Design review of a nanobody against a bacterial DUF1330 protein

Target, a bacterial DUF1330 domain-containing protein: MATYLVGHIRIKDAILWQQYVDGVRESLRAFAAEVVFRGAKTAVLAGEHPYEQVVLIHFADQAMLQQWFSSQEYQSLIPLRDRAAEVMIASYEG

Starting nanobody (VHH): QVQLVESGGGLVQPGGSLRLSCVASGFTVRDFIMNWFRQAPGKEREFVAGVFPGDGATYYADSVKGRFTVSRDDAKNTVYLQMNSLKPEDTGVYYCKRLALGTLPGLWGQGTQVTVSS

A model of the two together, with the target as the first chain:
């Protein structure tokens, strides 16, 4: 089953956020993952959604996403991520 | 040419201390996130400690918190890892890493061996 990571972001520090994004790009290379979309929220059409940006990352399956997320390289980026932004990250199958 | 060279590894008894150095050439360490990783035989590299650019705030893996201290000397363009209260499970090859930034790729050093054995 194809697996997608959806990250919702509110940036606290744009310079650190760019460094996090660069680190994530490098960490994904070994996991056959692809950033499918990045975008800024333009409107809330229904409900409540306080985040400002979104990223979608495709993984071949849930096991690959879990291996990447638990990898030491990605885990080492979490302090940078949390200093740079408030995030909500979830995974989905489709 | 950009380069990271680690040194200071060696054999030490449990409870001992070592200080590792990572000397950088071709770029300024203050401008990058600099990390230490380690790799025990048969295991994947694991994160140890890191230092943020600029103000030099530090962060650590839970397994070394309170025992290891990472620091940066901007004048010598060098990152240090002070390792105290060493345990046999700290044995491994220690690598310095510069994280990617923009078009600049991540960079690994060659590593320095640390062996903690009675």
């Amino acid at each position: 089953m194809a697996t997608y990571l959806v990250g919702h972001i509110r940036i606290k520090d744009a310079i650190l956020w760019q460094q996090y994004v660069d680190g994530v790009r490098e960490s994904l290379r070994a996991f056959a993952a692809e950033v499918v979309f990045r975008g800024a929220k333009t409107a809330v059409l229904a409900g409540e959604h306080p985040y400002e940006q979104v990223v979608l990352i495709h993984f071949a399956d849930q096991a690959m996403l879990q291996q990447w997320f638990s990898s030491q390289e990605y885990q080492s980026l979490i302090p940078l991520r949390d200093r740079a932004a408030e995030v909500m990250i979830a995974s989905y199958e489709g | 040419q950009v380069q990271l060279v680690e040194s200071g590894g060696g054999l030490v008894q449990p409870g001992g201390s070592l200080r590792l150095s990572c000397v950088a050439s071709g770029f300024t360490v203050r401008d990058f996130i600099m990390n230490w990783f380690r790799q025990a035989p048969g295991k994947e590299r694991e994160f140890v400690a890191g230092v943020f650019p600029g103000d030099g705030a530090t962060y650590y893996a839970d397994s070394v918190k309170g025992r290891f201290t990472v620091s940066r000397d901007d004048a010598k363009n060098t990152v240090y890892l002070q390792m105290n209260s060493l345990k046999p499970e700290d044995t491994g090859v220690y690598y310095c890493k510069r994280l990617a930034l923009g078009t600049l790729p991540g960079l690994w050093g060659q590593g320095t061996q640390v062996t903690v054995s009675s």

The site was helical, with one stretch of the target running from I15 to E26 and another from Q72 to R83. The nanobody met it with its CDR loops and part of its framework. Numbering is sequential along each chain, with no antibody scheme applied, and all mutations were in the binder. Every structure and binding effect here was predicted, and none was measured.

The first variant changed F to W at position 52 in CDR2, where the phenylalanine lay against target L80 and R83. Predicted binding was reduced, and the starting sequence remained the working design. The variant could not be placed on the target with confidence, so no contacts explain the loss.

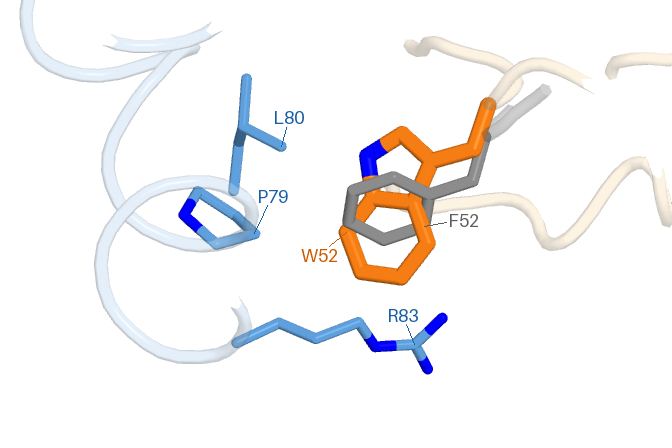
F to W at position 52 near target P79, L80 and R83, with the old side chain gray, the new one orange and target residues blue. In every panel, a dashed line is a polar contact in that particular model; only those that persist from model to model count as bonds in the text.

In CDR3, G to L at position 106 replaced a glycine whose backbone hydrogen-bonded to target E26. Predicted binding was greatly improved, and this became the working design. The leucine packed against E26 in place of that bond, suggesting that a side chain here could use surface that glycine left uncovered.

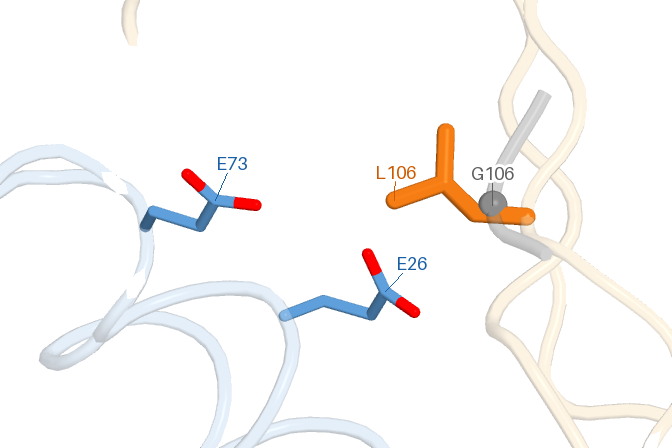
G to L at position 106, with target E26 and E73.

Next came L to T at position 99, a CDR3 leucine that only grazed target L77. The variant was far inferior by the score and was dropped. Its modelled placement was unreliable, leaving unclear why so marginal a contact should matter in this sequence.

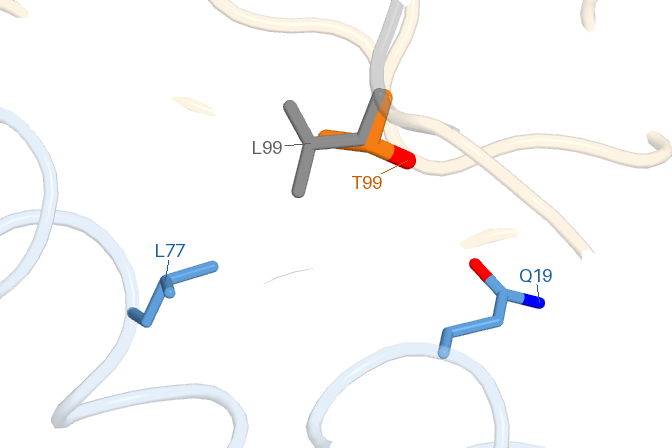
L to T at position 99, with target Q19 and L77.

Two CDR1 mutations followed together, I to L at position 33 and N to Y at position 35. The isoleucine had rested on target Q19 and L80, while the asparagine scarcely reached S76. The pair was predicted to improve binding and was carried forward. L33 kept only the L80 contact, but Y35 packed on target S76 and hydrogen-bonded to its backbone. Binder Y59 also bonded to that backbone, and binder L99 settled against target G23 and L77. Tyrosine's longer reach may have helped, though neither mutation was tested alone.

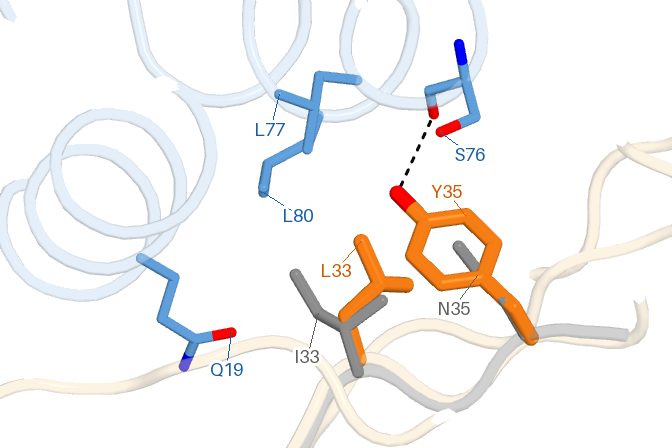
I to L at position 33 and N to Y at position 35, with target Q19, S76, L77 and L80.

L to A at position 33 then shortened the side chain touching target L80. This variant was superior by the score and became the working design. The alanine gave up that packing, while its backbone formed a hydrogen bond to target Q19. Less bulk probably let CDR1 approach the helix more closely.

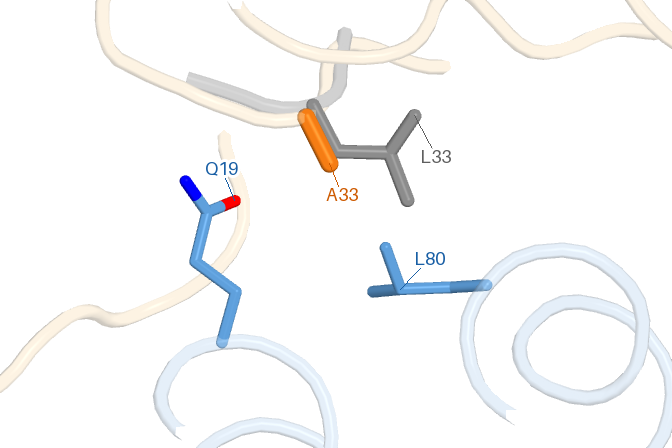
L to A at position 33, with target Q19 and L80.

At the CDR3 contact with target Q18 and Q19, the mutation was L to P at position 101. It was predicted to impair binding and was not kept. Proline only brushed target D22 and R25. Binder Y35 also lost its bond to the S76 backbone, and binder F37 left Q72 and S76. Proline's short, rigid ring probably failed to cover the glutamines and may have shifted the whole nanobody.

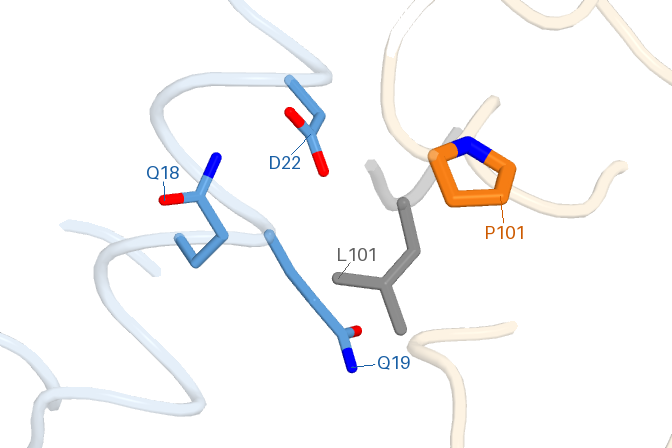
L to P at position 101, with target Q18, Q19 and D22.

One variant combined L to F at position 99, A to P at position 100 and L to F at position 101. L99 had touched target Q19, G23 and L77, A100 had lightly met Q19, D22, R25 and E26, and L101 had covered Q18 and Q19. Predicted binding was sharply reduced, and all were discarded. F99 lay on target L77 and L80, P100 on D22, G23 and E26, and F101 on the same glutamines. In the framework, F37 lost target Q72 and S76, and E46 lost Q72. A bulkier, stiffer loop may have levered the framework away, but no single mutation can be blamed.

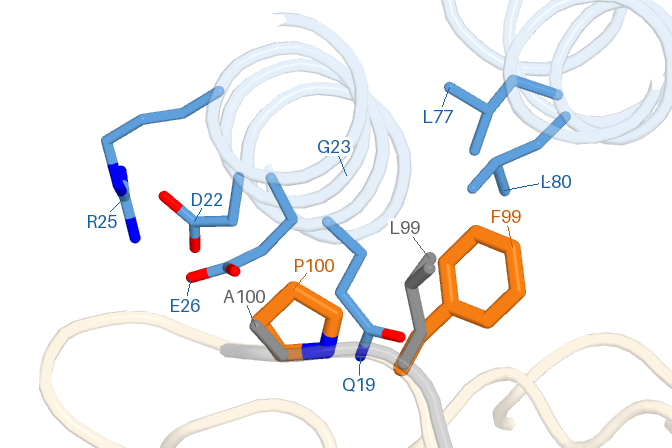
L to F at position 99 and A to P at position 100, with target Q19, D22, G23, R25, E26, L77 and L80.

Another set made L to T at position 99, L to Y at position 101 and L to S at position 106. These leucines had packed, respectively, on target Q19, G23 and L77, on Q18 and Q19, and on E26. Predicted binding was improved, and all entered the working design. T99 touched only Q19, Y101 covered both glutamines, and S106 hydrogen-bonded to E26 through backbone and side chain. Binder A33 gained target L80, although Y35 lost its hydrogen bond and F37 lost Q72. Polar side chains plausibly suited this polar helix face. Threonine at 99 had done badly in an earlier sequence, so either its effect depended on context or the other mutations outweighed it.

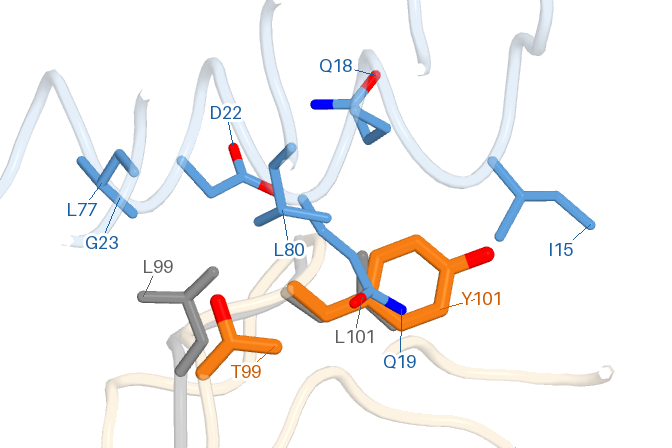
L to Y at position 101 and L to T at position 99, with target I15, Q18, Q19, D22, G23, L77 and L80.

Y to W at position 101 enlarged the ring lying on target Q18 and Q19. Predicted binding was essentially unchanged, and tyrosine stayed. Tryptophan held both contacts and also reached target I15, so there appeared to be room for a larger ring but little reward.

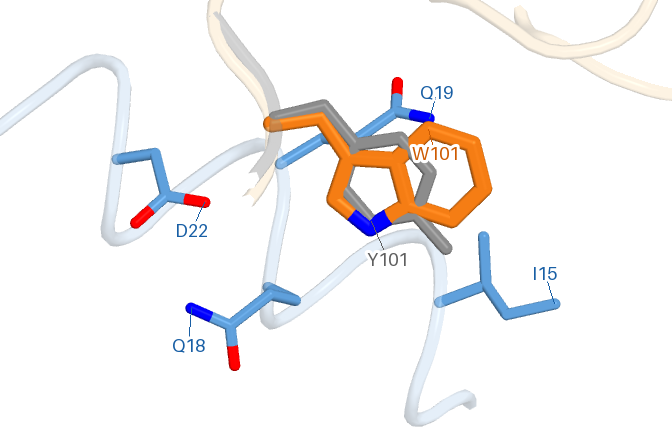
Y to W at position 101, with target I15, Q18, Q19 and D22.

P to T at position 105 altered a CDR3 residue at the fringe of target E26. The variant was about level by the score and was not adopted. Threonine was equally peripheral, which may explain the indifference, although binder A33 lost its contact with target L80.

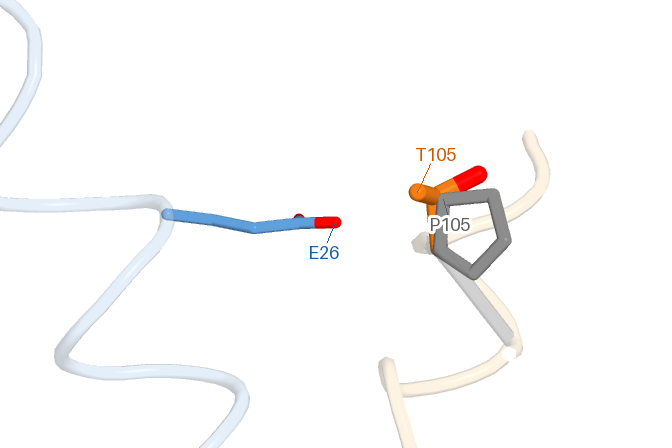
P to T at position 105, with target E26.

Y to L at position 101 and S to G at position 106 restored starting residues where tyrosine had covered target Q18 and Q19 and serine had bonded to E26. The variant was inferior by the score, so the working design stood. Leucine still met both glutamines and binder F37 regained target Q72, but glycine bonded to E26 only through its backbone. Losing the serine hydroxyl, the aromatic ring or both could account for the decline.

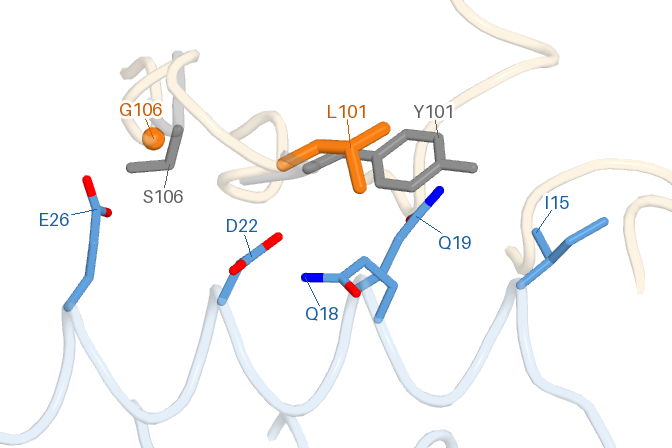
Y to L at position 101 and S to G at position 106, with target I15, Q18, Q19, D22 and E26.

A to N at position 100 replaced a methyl group now nestled against target D22 and E26. This was predicted to impair binding severely and was rejected. Asparagine packed on D22 and hydrogen-bonded to the backbone of D22 and G23, but binder S106 lost its backbone bond to E26 and A33 lost L80. The larger side chain probably made its bonds at the expense of the surrounding fit.

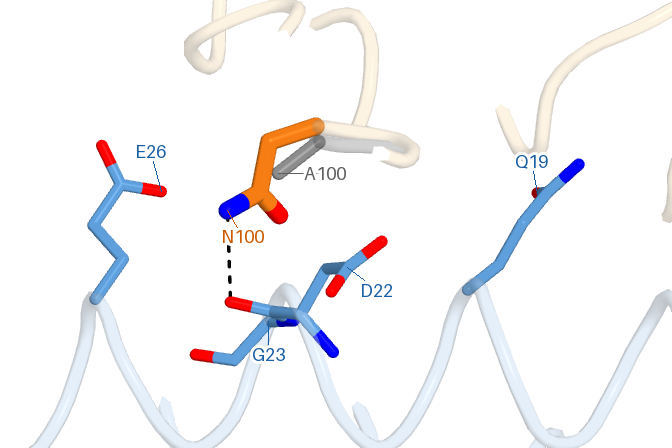
A to N at position 100, with target Q19, D22, G23 and E26.

In CDR2, Y to L at position 59 exchanged a ring that rested on target P79. Predicted binding fell steeply, and tyrosine was retained. Leucine still touched P79, but binder A33 and Y35 came off target L80 and S76. Aromatic rings pack well against proline, and this one may also have steadied neighbouring contacts.

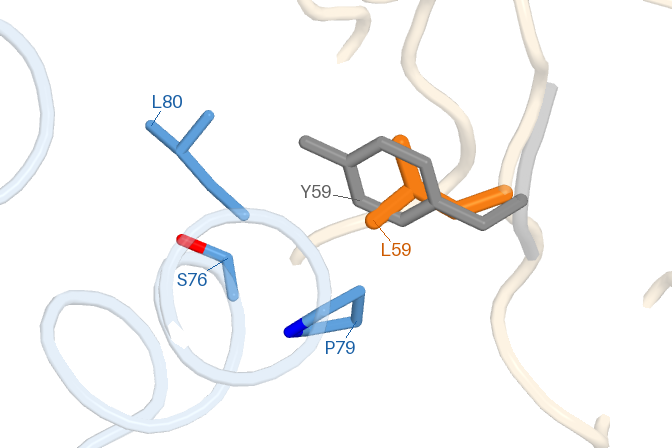
Y to L at position 59, with target S76, P79 and L80.

F to Y at position 32 in CDR1 was paired with A to G at position 100. The phenylalanine had just skimmed target Q19, and the alanine had packed on D22 and E26. The pair was far inferior by the score and was set aside. Y32 remained marginal, while G100 made only faint contact with Q19 and D22. Loss of the methyl group is the more visible explanation, though the tyrosine cannot be excluded.

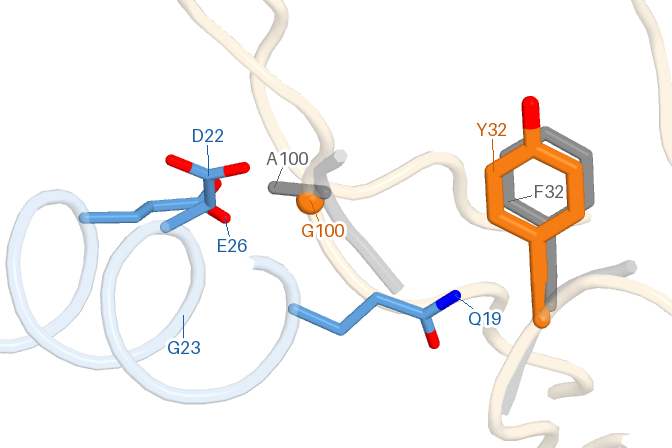
A to G at position 100 and F to Y at position 32, with target Q19, D22, G23 and E26.

F to W at position 52 was tried in the current working design, where phenylalanine contacted target P79, L80 and R83. Predicted binding was again reduced, and phenylalanine stayed. Tryptophan touched the same residues, but binder A33 lost target L80 and Y35 lost S76. The wider ring may have held CDR1 off the helix.

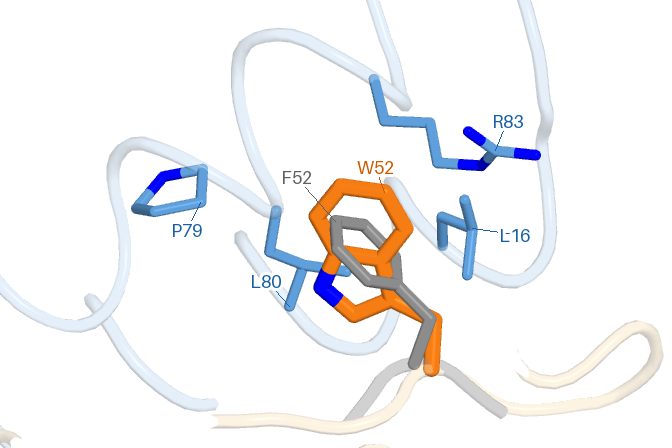
F to W at position 52, with target L16, P79, L80 and R83.

D to G at position 31 in CDR1 came with A to T at position 100 and P to E at position 105. D31 had bonded to target Q19 through its backbone, A100 had packed on D22 and E26, and P105 had grazed E26. The combination was predicted to impair binding greatly and was not kept. G31 preserved its bond, and T100 packed on D22 and hydrogen-bonded to E26. E105 formed a salt bridge with target R29 but sat near the like-charged E26. Binder A33 lost L80 and Y101 lost Q18. Repulsion and crowding at position 100 were both plausible causes.

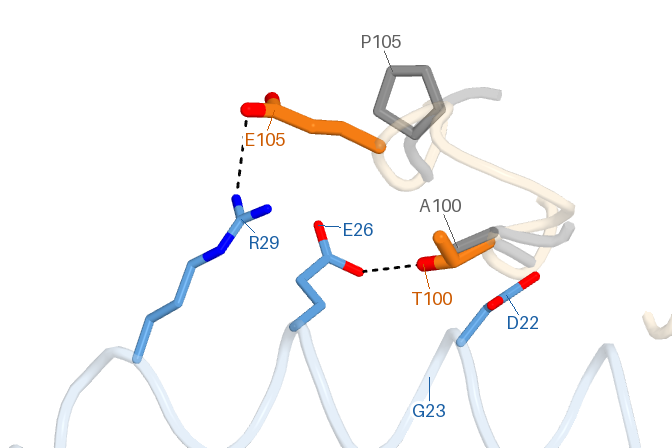
A to T at position 100 and P to E at position 105, with target D22, G23, E26 and R29.

A to S at position 57 in CDR2 accompanied G to D at position 102 in CDR3. The alanine had been just within reach of target R83, and the glycine backbone had bonded to D22. Predicted binding was about the same, and the working design was left alone. S57 gained a hydrogen bond to R83, while D102 kept the backbone bond. The effects may have been small, or may have cancelled.

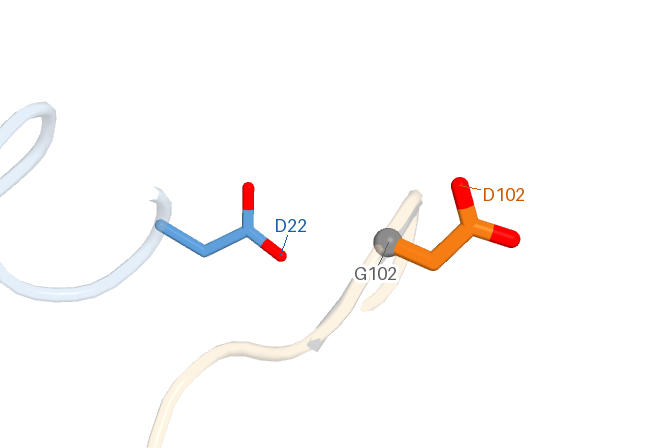
G to D at position 102, with target D22.

P to S at position 53 and D to Q at position 55, both in CDR2, were combined with P to N at position 105. P53 had packed on target L16, D55 had formed a salt bridge with R83, and P105 had bordered E26. Predicted binding was greatly reduced, and none was adopted. S53 barely met I15, L16 and Q19, Q55 had no stable contact, and N105 stayed at the edge of E26 and R29. Binder A33 and Y35 also lost L80 and S76. Giving up both a charge pair and a hydrophobic contact probably loosened CDR2, though their shares are unknown.

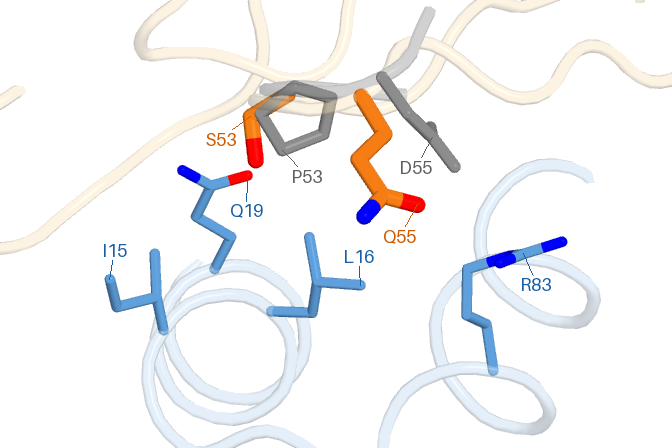
P to S at position 53 and D to Q at position 55, with target I15, L16, Q19 and R83.

The best design overall carried A33, Y35, T99, Y101 and S106. It was far superior to the start by the score, and its interface was predicted with confidence.

Final sequence: QVQLVESGGGLVQPGGSLRLSCVASGFTVRDFAMYWFRQAPGKEREFVAGVFPGDGATYYADSVKGRFTVSRDDAKNTVYLQMNSLKPEDTGVYYCKRTAYGTLPSLWGQGTQVTVSS

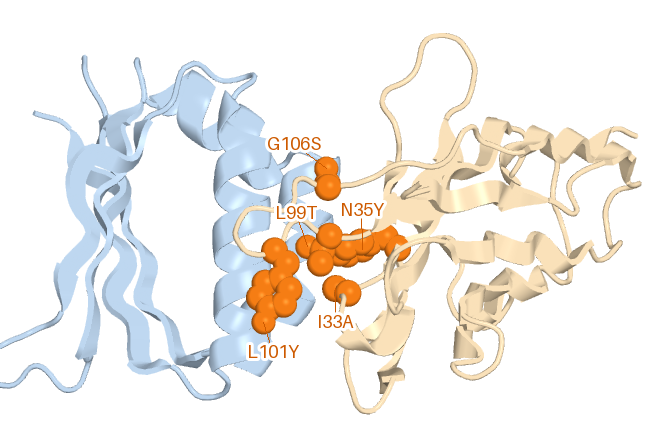
The whole final complex, with the target pale blue, the binder pale orange and side chains that differ from the start as orange spheres.

Along the target's I15 to E26 stretch, the predictions favor a close fit. Backbone hydrogen bonds ran from binder positions 31 and 33 to target Q19 and from 102 to D22. Alanine was preferred over leucine at 33, and every variant replacing alanine at 100 fared far worse, although only asparagine was tested alone. Position 101 suited tyrosine or tryptophan over Q18 and Q19, and 106 suited a side chain engaging E26, whether leucine by packing or serine by hydrogen bonding. Threonine at 99 was supported only alongside other mutations.

Along the Q72 to R83 stretch, the predictions favor aromatic cover, with tyrosine at 35 on target S76, tyrosine at 59 on P79, and phenylalanine at 52 across P79, L80 and R83. They also favor retaining binder D55 opposite R83 and P53 against L16, while framework F37, E46 and F47 held the Q72 and S76 end. They argue against tryptophan at 52, leucine at 59, proline at 101 and, less certainly, an acid at 105 beside E26. An added hydrogen bond did not by itself improve predicted binding, particularly when existing contacts were lost with it.